User: The target is the LexA DNA binding domain protein from Clostridium celatum.

Target sequence: MYLGGDSVLSKNQEIILREIINYMNREGIPPTIREISKLSGMKSTSSVHDNLVKIERLGYISRKKDCSRGIRVLREFDLKQSILIKKEQQ

Starting nanobody, numbered sequentially along the chain: QVQLVESGGGLVQPGGSLRLSCAASGFTFSDYDMGWFRQDPGKEREFVAALDLNGLLKAYADSVKGRFTISRDNAKNTLYLQMNNPKPEDTAVYYCARFRSRDFIVDEDYVDYWGQGTQVTVSS

Modelled complex:
């Protein structure tokens, strides 16, 4: 069975998943696609949507149809060390 | 006062296992990202593992990935590090750390409280 790039989250997909989890930890509710776009730095909600489809295919999230805040995180995620840190300026 | 008290360190043989615990008090444990760091004498402290406040987001140093598992029990205010298949290179003082951010920023500069450490020695 070939599981190449489709079996592993891309860097952007890891960032999106990290931001989804961070948002839920801060706000207590899932983010919308527009909020994810802003938090992840992606320029379009279409690009966010395409990445969410792949994240969902890999089993990390589910998305409830017709629900703007319907993302659920289904499994723990081991973030790559190279993505761990964005230091905030004072 | 915030306190982090590590326990469970000691001598372990290669291929064995050891579980470290960190008992937290003086703060709302479930509000904080937590982690483990380690340090050999004369060297810089290095990142081992971290997890977010709910245990959904985890990170491991490449040198321990697949062998060590970080976990927490928010009902017991306790952080854990399960060390499976330890190697002599894992010998160090292990420190429990609390991060001041909810954004999963696992940089040592974001640690606001440290435990006093527990020694782990892996026999050669």
């Amino acid at each position: 069975m070939y599981l190449g790039g489709d079996s592993v989250l891309s860097k952007n997909q890891e960032i999106i998943l990290r931001e989804i989890i961070n948002y839920m930890n801060r706000e207590g509710i899932p983010p919308t696609i527009r909020e994810i776009s802003k938090l992840s730095g992606m320029k379009s909600t279409s690009s966010v949507h395409d990445n969410l489809v792949k994240i969902e295919r890999l089993g990390y999230i589910s998305r409830k149809k017709d629900c703007s805040r319907g993302i659920r995180v289904l499994r723990e995620f081991d973030l790559k060390q190279s993505i761990l840190i964005k230091k905030e300026q004072q | 006062q915030v306190q982090l008290v590590e326990s469970g360190g000691g001598l372990v043989q290669p291929g064995g296992s050891l579980r470290l615990s960190c008992a937290a008090s003086g703060f709302t444990f479930s509000d904080y990202d937590m982690g483990w760091f380690r340090q050999d004498p004369g060297k810089e402290r290095e990142f081992v593992a971290a997890l977010d406040l709910n245990g959904l987001l985890k990170a491991y140093a490449d040198s321990v990935k697949g062998r060590f598992t970080i976990s927490r029990d928010n009902a017991k205010n306790t952080l854990y590090l399960q060390m499976n298949n330890p190697k002599p290179e894992d010998t160090a003082v292990y420190y429990c750390a609390r991060f001041r951010s909810r954004d999963f920023i696992v940089d040592e500069d974001y640690v606001d409280y440290w435990g006093q450490g527990t020694q782990v020695t892996v026999s050669s």

Advisor: All structures here are computed, and every verdict on binding comes from a predicted score for the interface rather than a measurement.

User: What do the binder substitutions R102A and V106R do?

Advisor: Both lie in CDR3, where R102 grazes target N22 and N25, and V106 packs against target L84. The calculation disfavors the pair, and no reliable pose emerges. Charged arginine may be a poor partner for leucine, though R102A could also contribute.

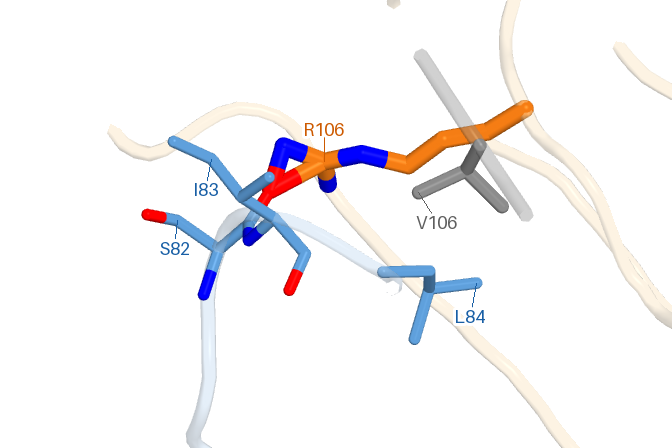
V106R is shown near target S82, I83 and L84, with the old side chain gray, the new one orange and target residues blue. Here and below, any dashes link polar atoms that lie close in one sampled model; the text goes by what most predictions agree on, which may be fewer bonds.

User: What about D52N with F104L?

Advisor: D52 in CDR2 hydrogen-bonds to target N25. F104 in CDR3 rests on target L79, and its backbone bonds to target R18. Predicted affinity decreases, and the binder's placement becomes uncertain. Losing either the carboxylate, a strong hydrogen-bond acceptor, or the broad aromatic ring could be responsible.

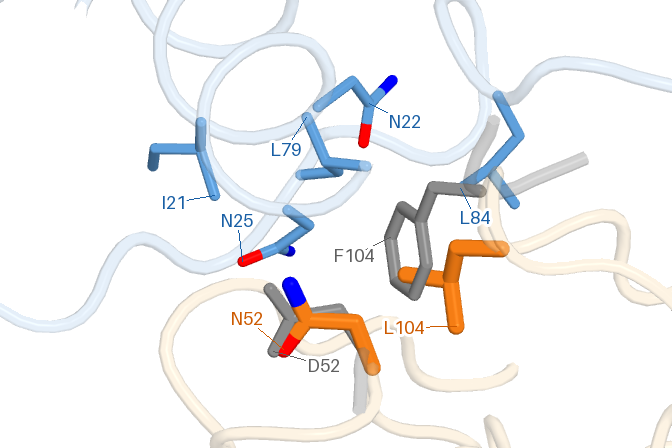
F104L and D52N are shown with target N22, N25, L79 and L84.

User: And D52V, R102V and F104L together?

Advisor: These replace the same partners of target N25 and L79, plus the lightly touching R102. This candidate is far inferior by the score and has no dependable pose. Valine's side chain cannot hydrogen-bond, which plausibly adds to the cost.

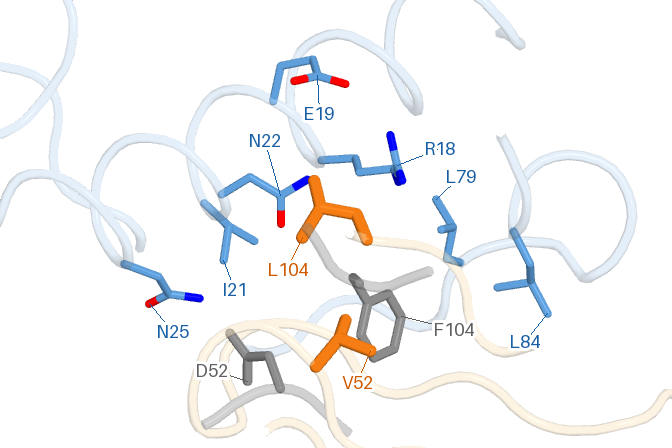
F104L and D52V are laid onto the earlier pose near target N22, N25 and L79.

User: How do L56M and D109E fare?

Advisor: L56 in CDR2 packs on target I21 and V73 and pairs backbone to backbone with target F77. D109 in CDR3 forms a salt bridge with target K87. Predicted affinity is essentially unchanged, so the starting design remains the running best. M56 lies against target V73 and R75, while F104 loses its bond to target R18. The backbone pairing and salt bridge survive, which may explain the tolerance.

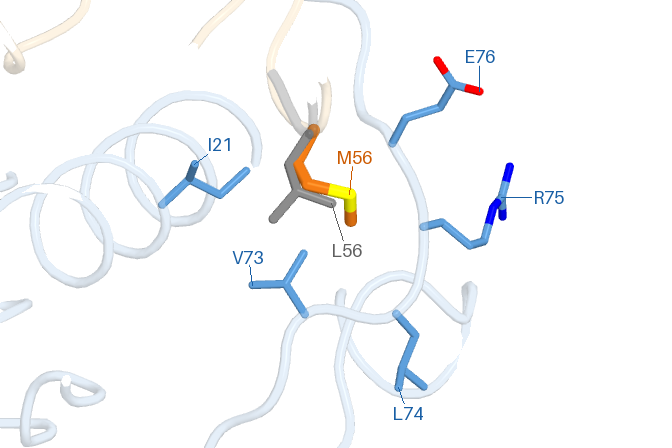
L56M is shown with target I21, V73 and R75.

User: What happens with L53I and I105Q?

Advisor: L53 in CDR2 leans on target N25, while I105 in CDR3 only brushes target R18 and L84 through K86. The modelled interface improves, and this becomes the running best. I53 still packs on target N25, Q105 skims target K87, and D103 and F104 lose their backbone bonds to target R18. Polar glutamine may suit a partly exposed position, but the contacts do not explain the gain.

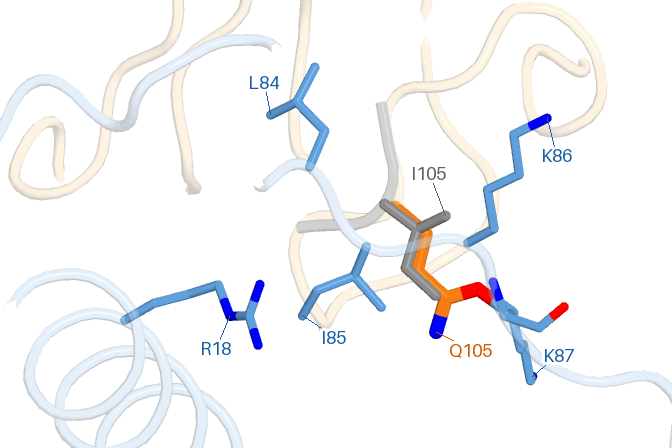
I105Q is shown with target R18 and L84 through K87.

User: With those carried forward, what of L56G, L57G and D103S?

Advisor: L56 covers target I21 and V73, and its neighbor L57 covers target I21 and F77. D103 in CDR3 makes a backbone hydrogen bond to target N22 and a salt bridge with target R26. The calculation strongly disfavors this candidate and cannot place it confidently. Glycines probably strip away hydrophobic packing and loosen CDR2, while serine lacks the charge for a salt bridge.

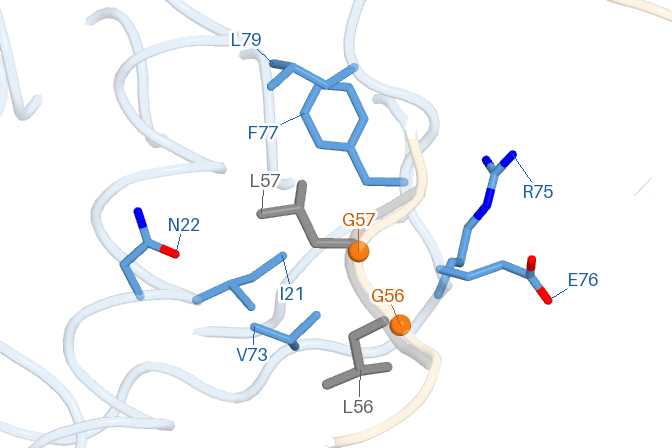
L56G and L57G are laid onto the earlier pose near target I21, V73 and F77.

User: How about I53E and G55N?

Advisor: I53 packs on target N25, and G55, also in CDR2, scarcely reaches target E76. The pair is expected to hurt badly, and no trustworthy pose results. Glutamate may be unwelcome beside the binder's acidic D52, or the loop may need glycine's backbone freedom to turn.

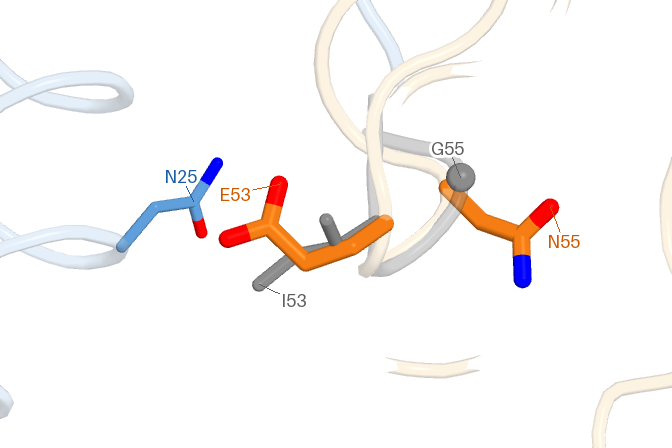
I53E and G55N are laid onto the earlier pose beside target N25.

User: What do D52L, I53K and L56W give?

Advisor: D52 and I53 meet target N25, and L56 sits on target I21 and V73. The modelled interface deteriorates. L52 trades the hydrogen bond for packing, K53 and binder D33 now bond to target N25, and W56 spreads over target I21 and V73 through E76. However, binder F47 leaves target L84, K58 leaves target D78, and D103 loses its bond to target N22. The larger side chains may gain local contact by displacing the rest.

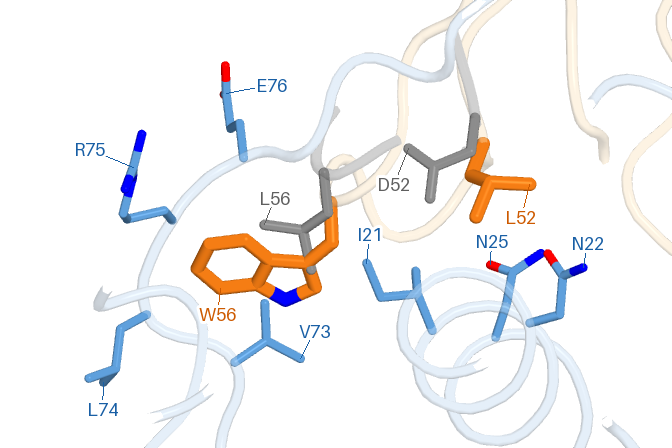
L56W and D52L are shown with target I21, N25 and V73 through E76.

User: And D103T with F104Y?

Advisor: D103 engages target N22 and R26, while F104 now rests on target L79 and L84. Predicted affinity decreases sharply, with no convincing pose. Threonine forfeits the salt bridge, and tyrosine may push a hydroxyl into a nonpolar patch.

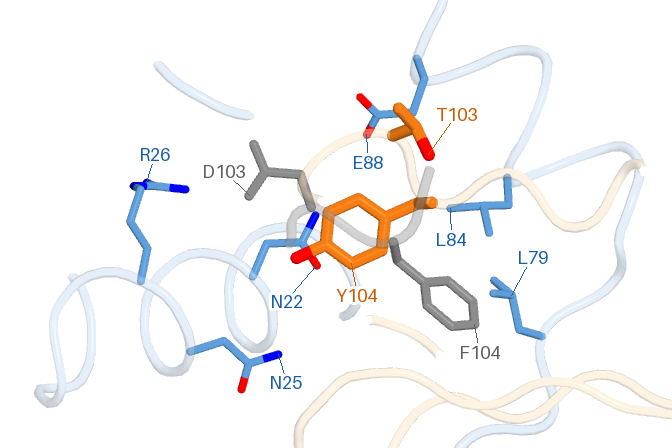
F104Y and D103T are shown with target N22, R26, L79 and L84.

User: What is the verdict on L56D, L57H and Q105A?

Advisor: The leucines cover target I21, V73 and F77, whereas Q105 hardly meets target K87. By the score this candidate is far inferior, and its docking is unresolved. Burying charged or polar groups against that hydrophobic surface is the likely problem.

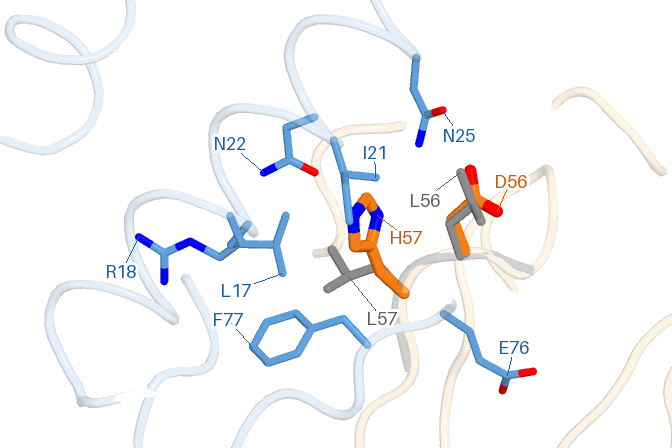
L57H and L56D are laid onto the earlier pose near target I21 and F77.

User: What about I53R, F104L and V106L?

Advisor: I53 contacts target N25, F104 target L79 and L84, and V106 target L84. The combination is expected to hurt. R53 and L106 keep their partners, and R102 gains contact with target R26, but L104 merely grazes target N22. Binder F47 also leaves target L84, and D103 loses its bond to target N22. Leucine at 104 seems unable to fill the ring's place.

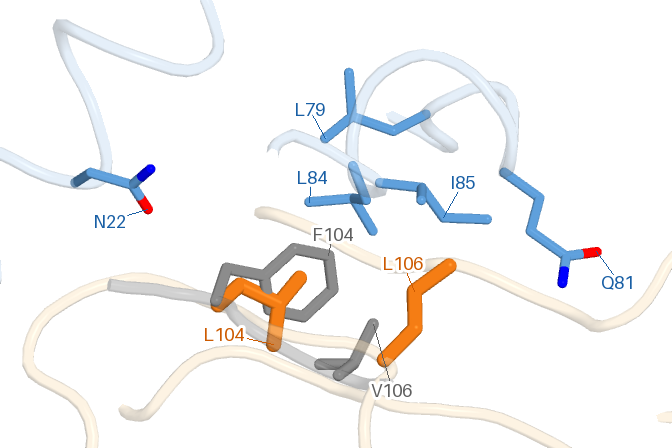
F104L and V106L are shown with target N22, L79 and L84.

User: How do N54Y and K58P turn out?

Advisor: Both are in CDR2. N54 hydrogen-bonds to target N25. K58 packs along target E76 and D78, forms a salt bridge with that E76, and pairs with the backbone of target F77 and L79. The modelled interface deteriorates severely, leaving no credible pose. Proline has neither a backbone NH nor a charge, so it probably disrupts both pairing and bridge, and tyrosine may crowd target N25.

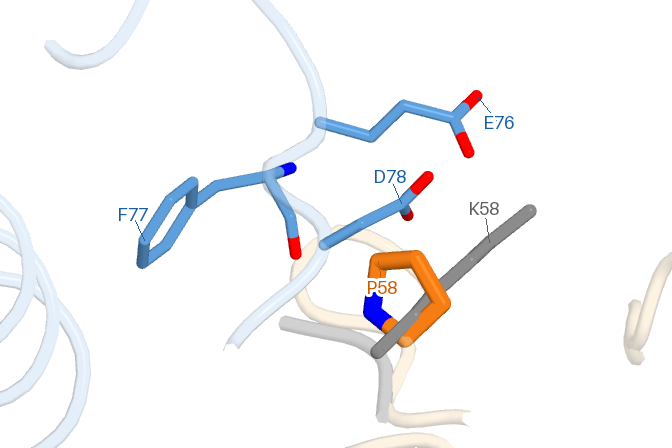
K58P is laid onto the earlier pose beside target E76, F77 and D78.

User: What comes of L56I, R102K and D107S?

Advisor: L56 packs on target I21 and V73 and pairs with target F77. In CDR3, R102 has no consistent partner and D107 just reaches target K86. The calculation favors this candidate, making it the running best. I56 keeps only the backbone pairing, K102 and S107 brush target N25 and K87 respectively, and K58 stops packing on target D78. Beta-branched isoleucine might steady an extended backbone, but the contacts offer no clear explanation, and no single substitution can be credited.

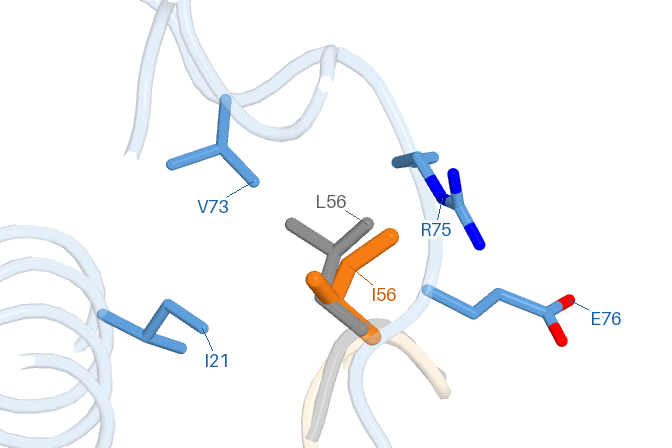
L56I is shown with target I21, V73, R75 and E76.

User: On that background, what do G55R, F104V and V106A do?

Advisor: G55 is at the edge of target E76, F104 lies on target L79 and L84, and V106 shares that L84. A large decrease in affinity is predicted, with no settled pose. Smaller side chains likely leave the target leucines uncovered, and arginine may strain the CDR2 turn.

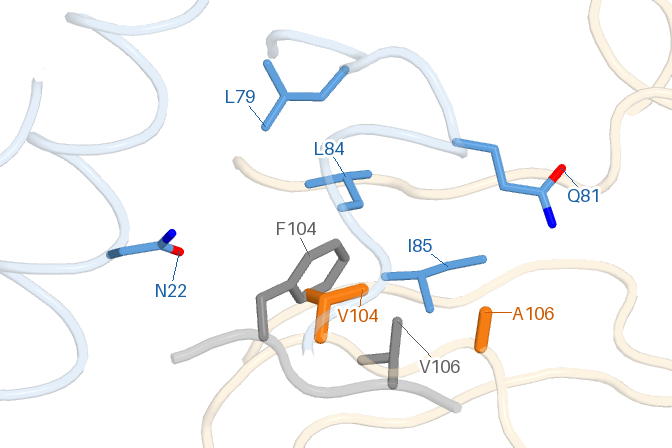
F104V and V106A are shown with target L79, Q81 and L84.

User: And D52N with I53K?

Advisor: D52 hydrogen-bonds to target N25, and I53 packs against it. The pair is heavily disfavored by the calculation, and the pose is uncertain. Changing both charge and shape here may upset the fit around that asparagine.

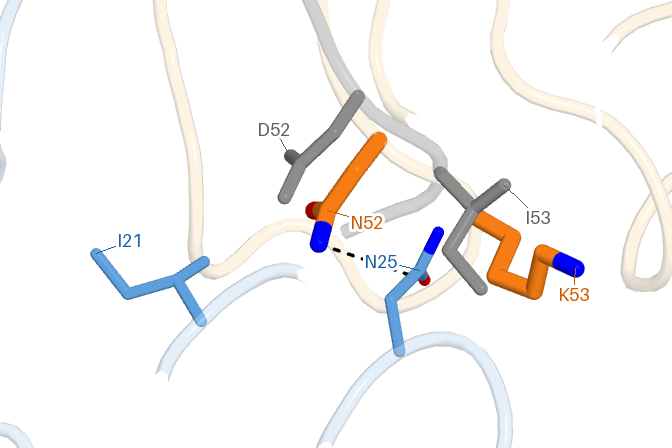
D52N and I53K are shown with target I21 and N25.

User: What about I53R with L57I?

Advisor: I53 touches target N25, and L57 nestles among target R18, I21 and F77. The candidate is much inferior by the score and cannot be positioned reliably. Arginine could be repelled by nearby target R26, or isoleucine's branching may fit poorly at 57.

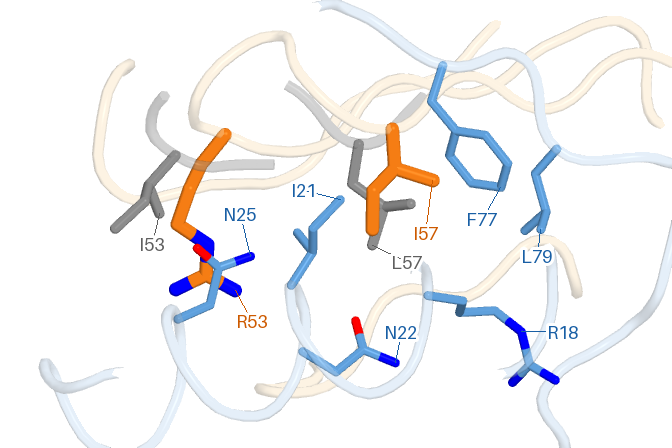
L57I and I53R are shown with target R18, I21, N25 and F77.

User: How do A59V and D109T fare?

Advisor: A59 in CDR2 packs on target L84, and D109 now simply rests against target K87. Predicted affinity increases, and the pair joins the running best. V59 reaches both Q81 and L84 on the target, binder F47 shifts from that L84 to Q81, and T109 has no steady contact. Valine may fill space that alanine leaves open, though its effect is not separated from D109T.

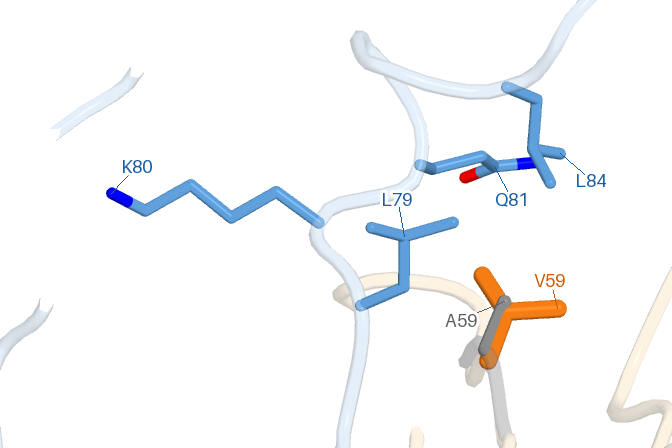
A59V is shown with target L79, K80, Q81 and L84.

User: Which design is best overall?

Advisor: It carries L53I, L56I, A59V, R102K, I105Q, D107S and D109T. It is far superior to the start by the score, although its predicted interface is only moderately confident.

Final sequence: QVQLVESGGGLVQPGGSLRLSCAASGFTFSDYDMGWFRQDPGKEREFVAALDINGILKVYADSVKGRFTISRDNAKNTLYLQMNNPKPEDTAVYYCARFRSKDFQVSETYVDYWGQGTQVTVSS

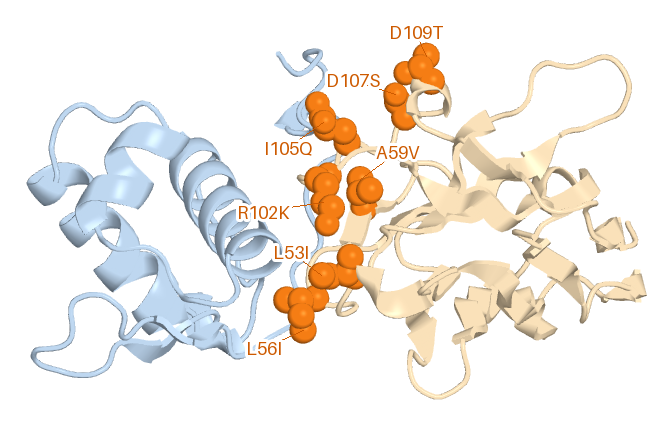
The final complex shows the target in pale blue, the binder in pale orange and side chains that differ from the start as orange spheres.

User: What does this target want from a binder?

Advisor: The predictions favor a CDR2 that runs along the target's E76 to L79 loop, pairing through the backbone of binder positions 56 and 58, with K58 opposite target E76. They favor a moderately sized hydrophobic residue at 56 and leucine at 57, covering target I21 and F77.

On the target's helical side, they favor binder D52 and N54 hydrogen-bonding to N25, nonpolar I53 packing against it, and acidic D103 engaging N22 and R26. Binder F104, V106 and V59 supply nonpolar cover for the patch formed by target L79, Q81 and L84, while framework F47 and Y60 meet target Q81 and D78. Positions 102, 105, 107 and 109 appear more forgiving and accept polar side chains.

Candidates are disfavored when they replace binder D52, G55, D103 or F104, put a charge at 53, place glycine or polar residues at 56 and 57, or introduce proline at 58. Because substitutions always come in groups, these preferences are inferences about each position.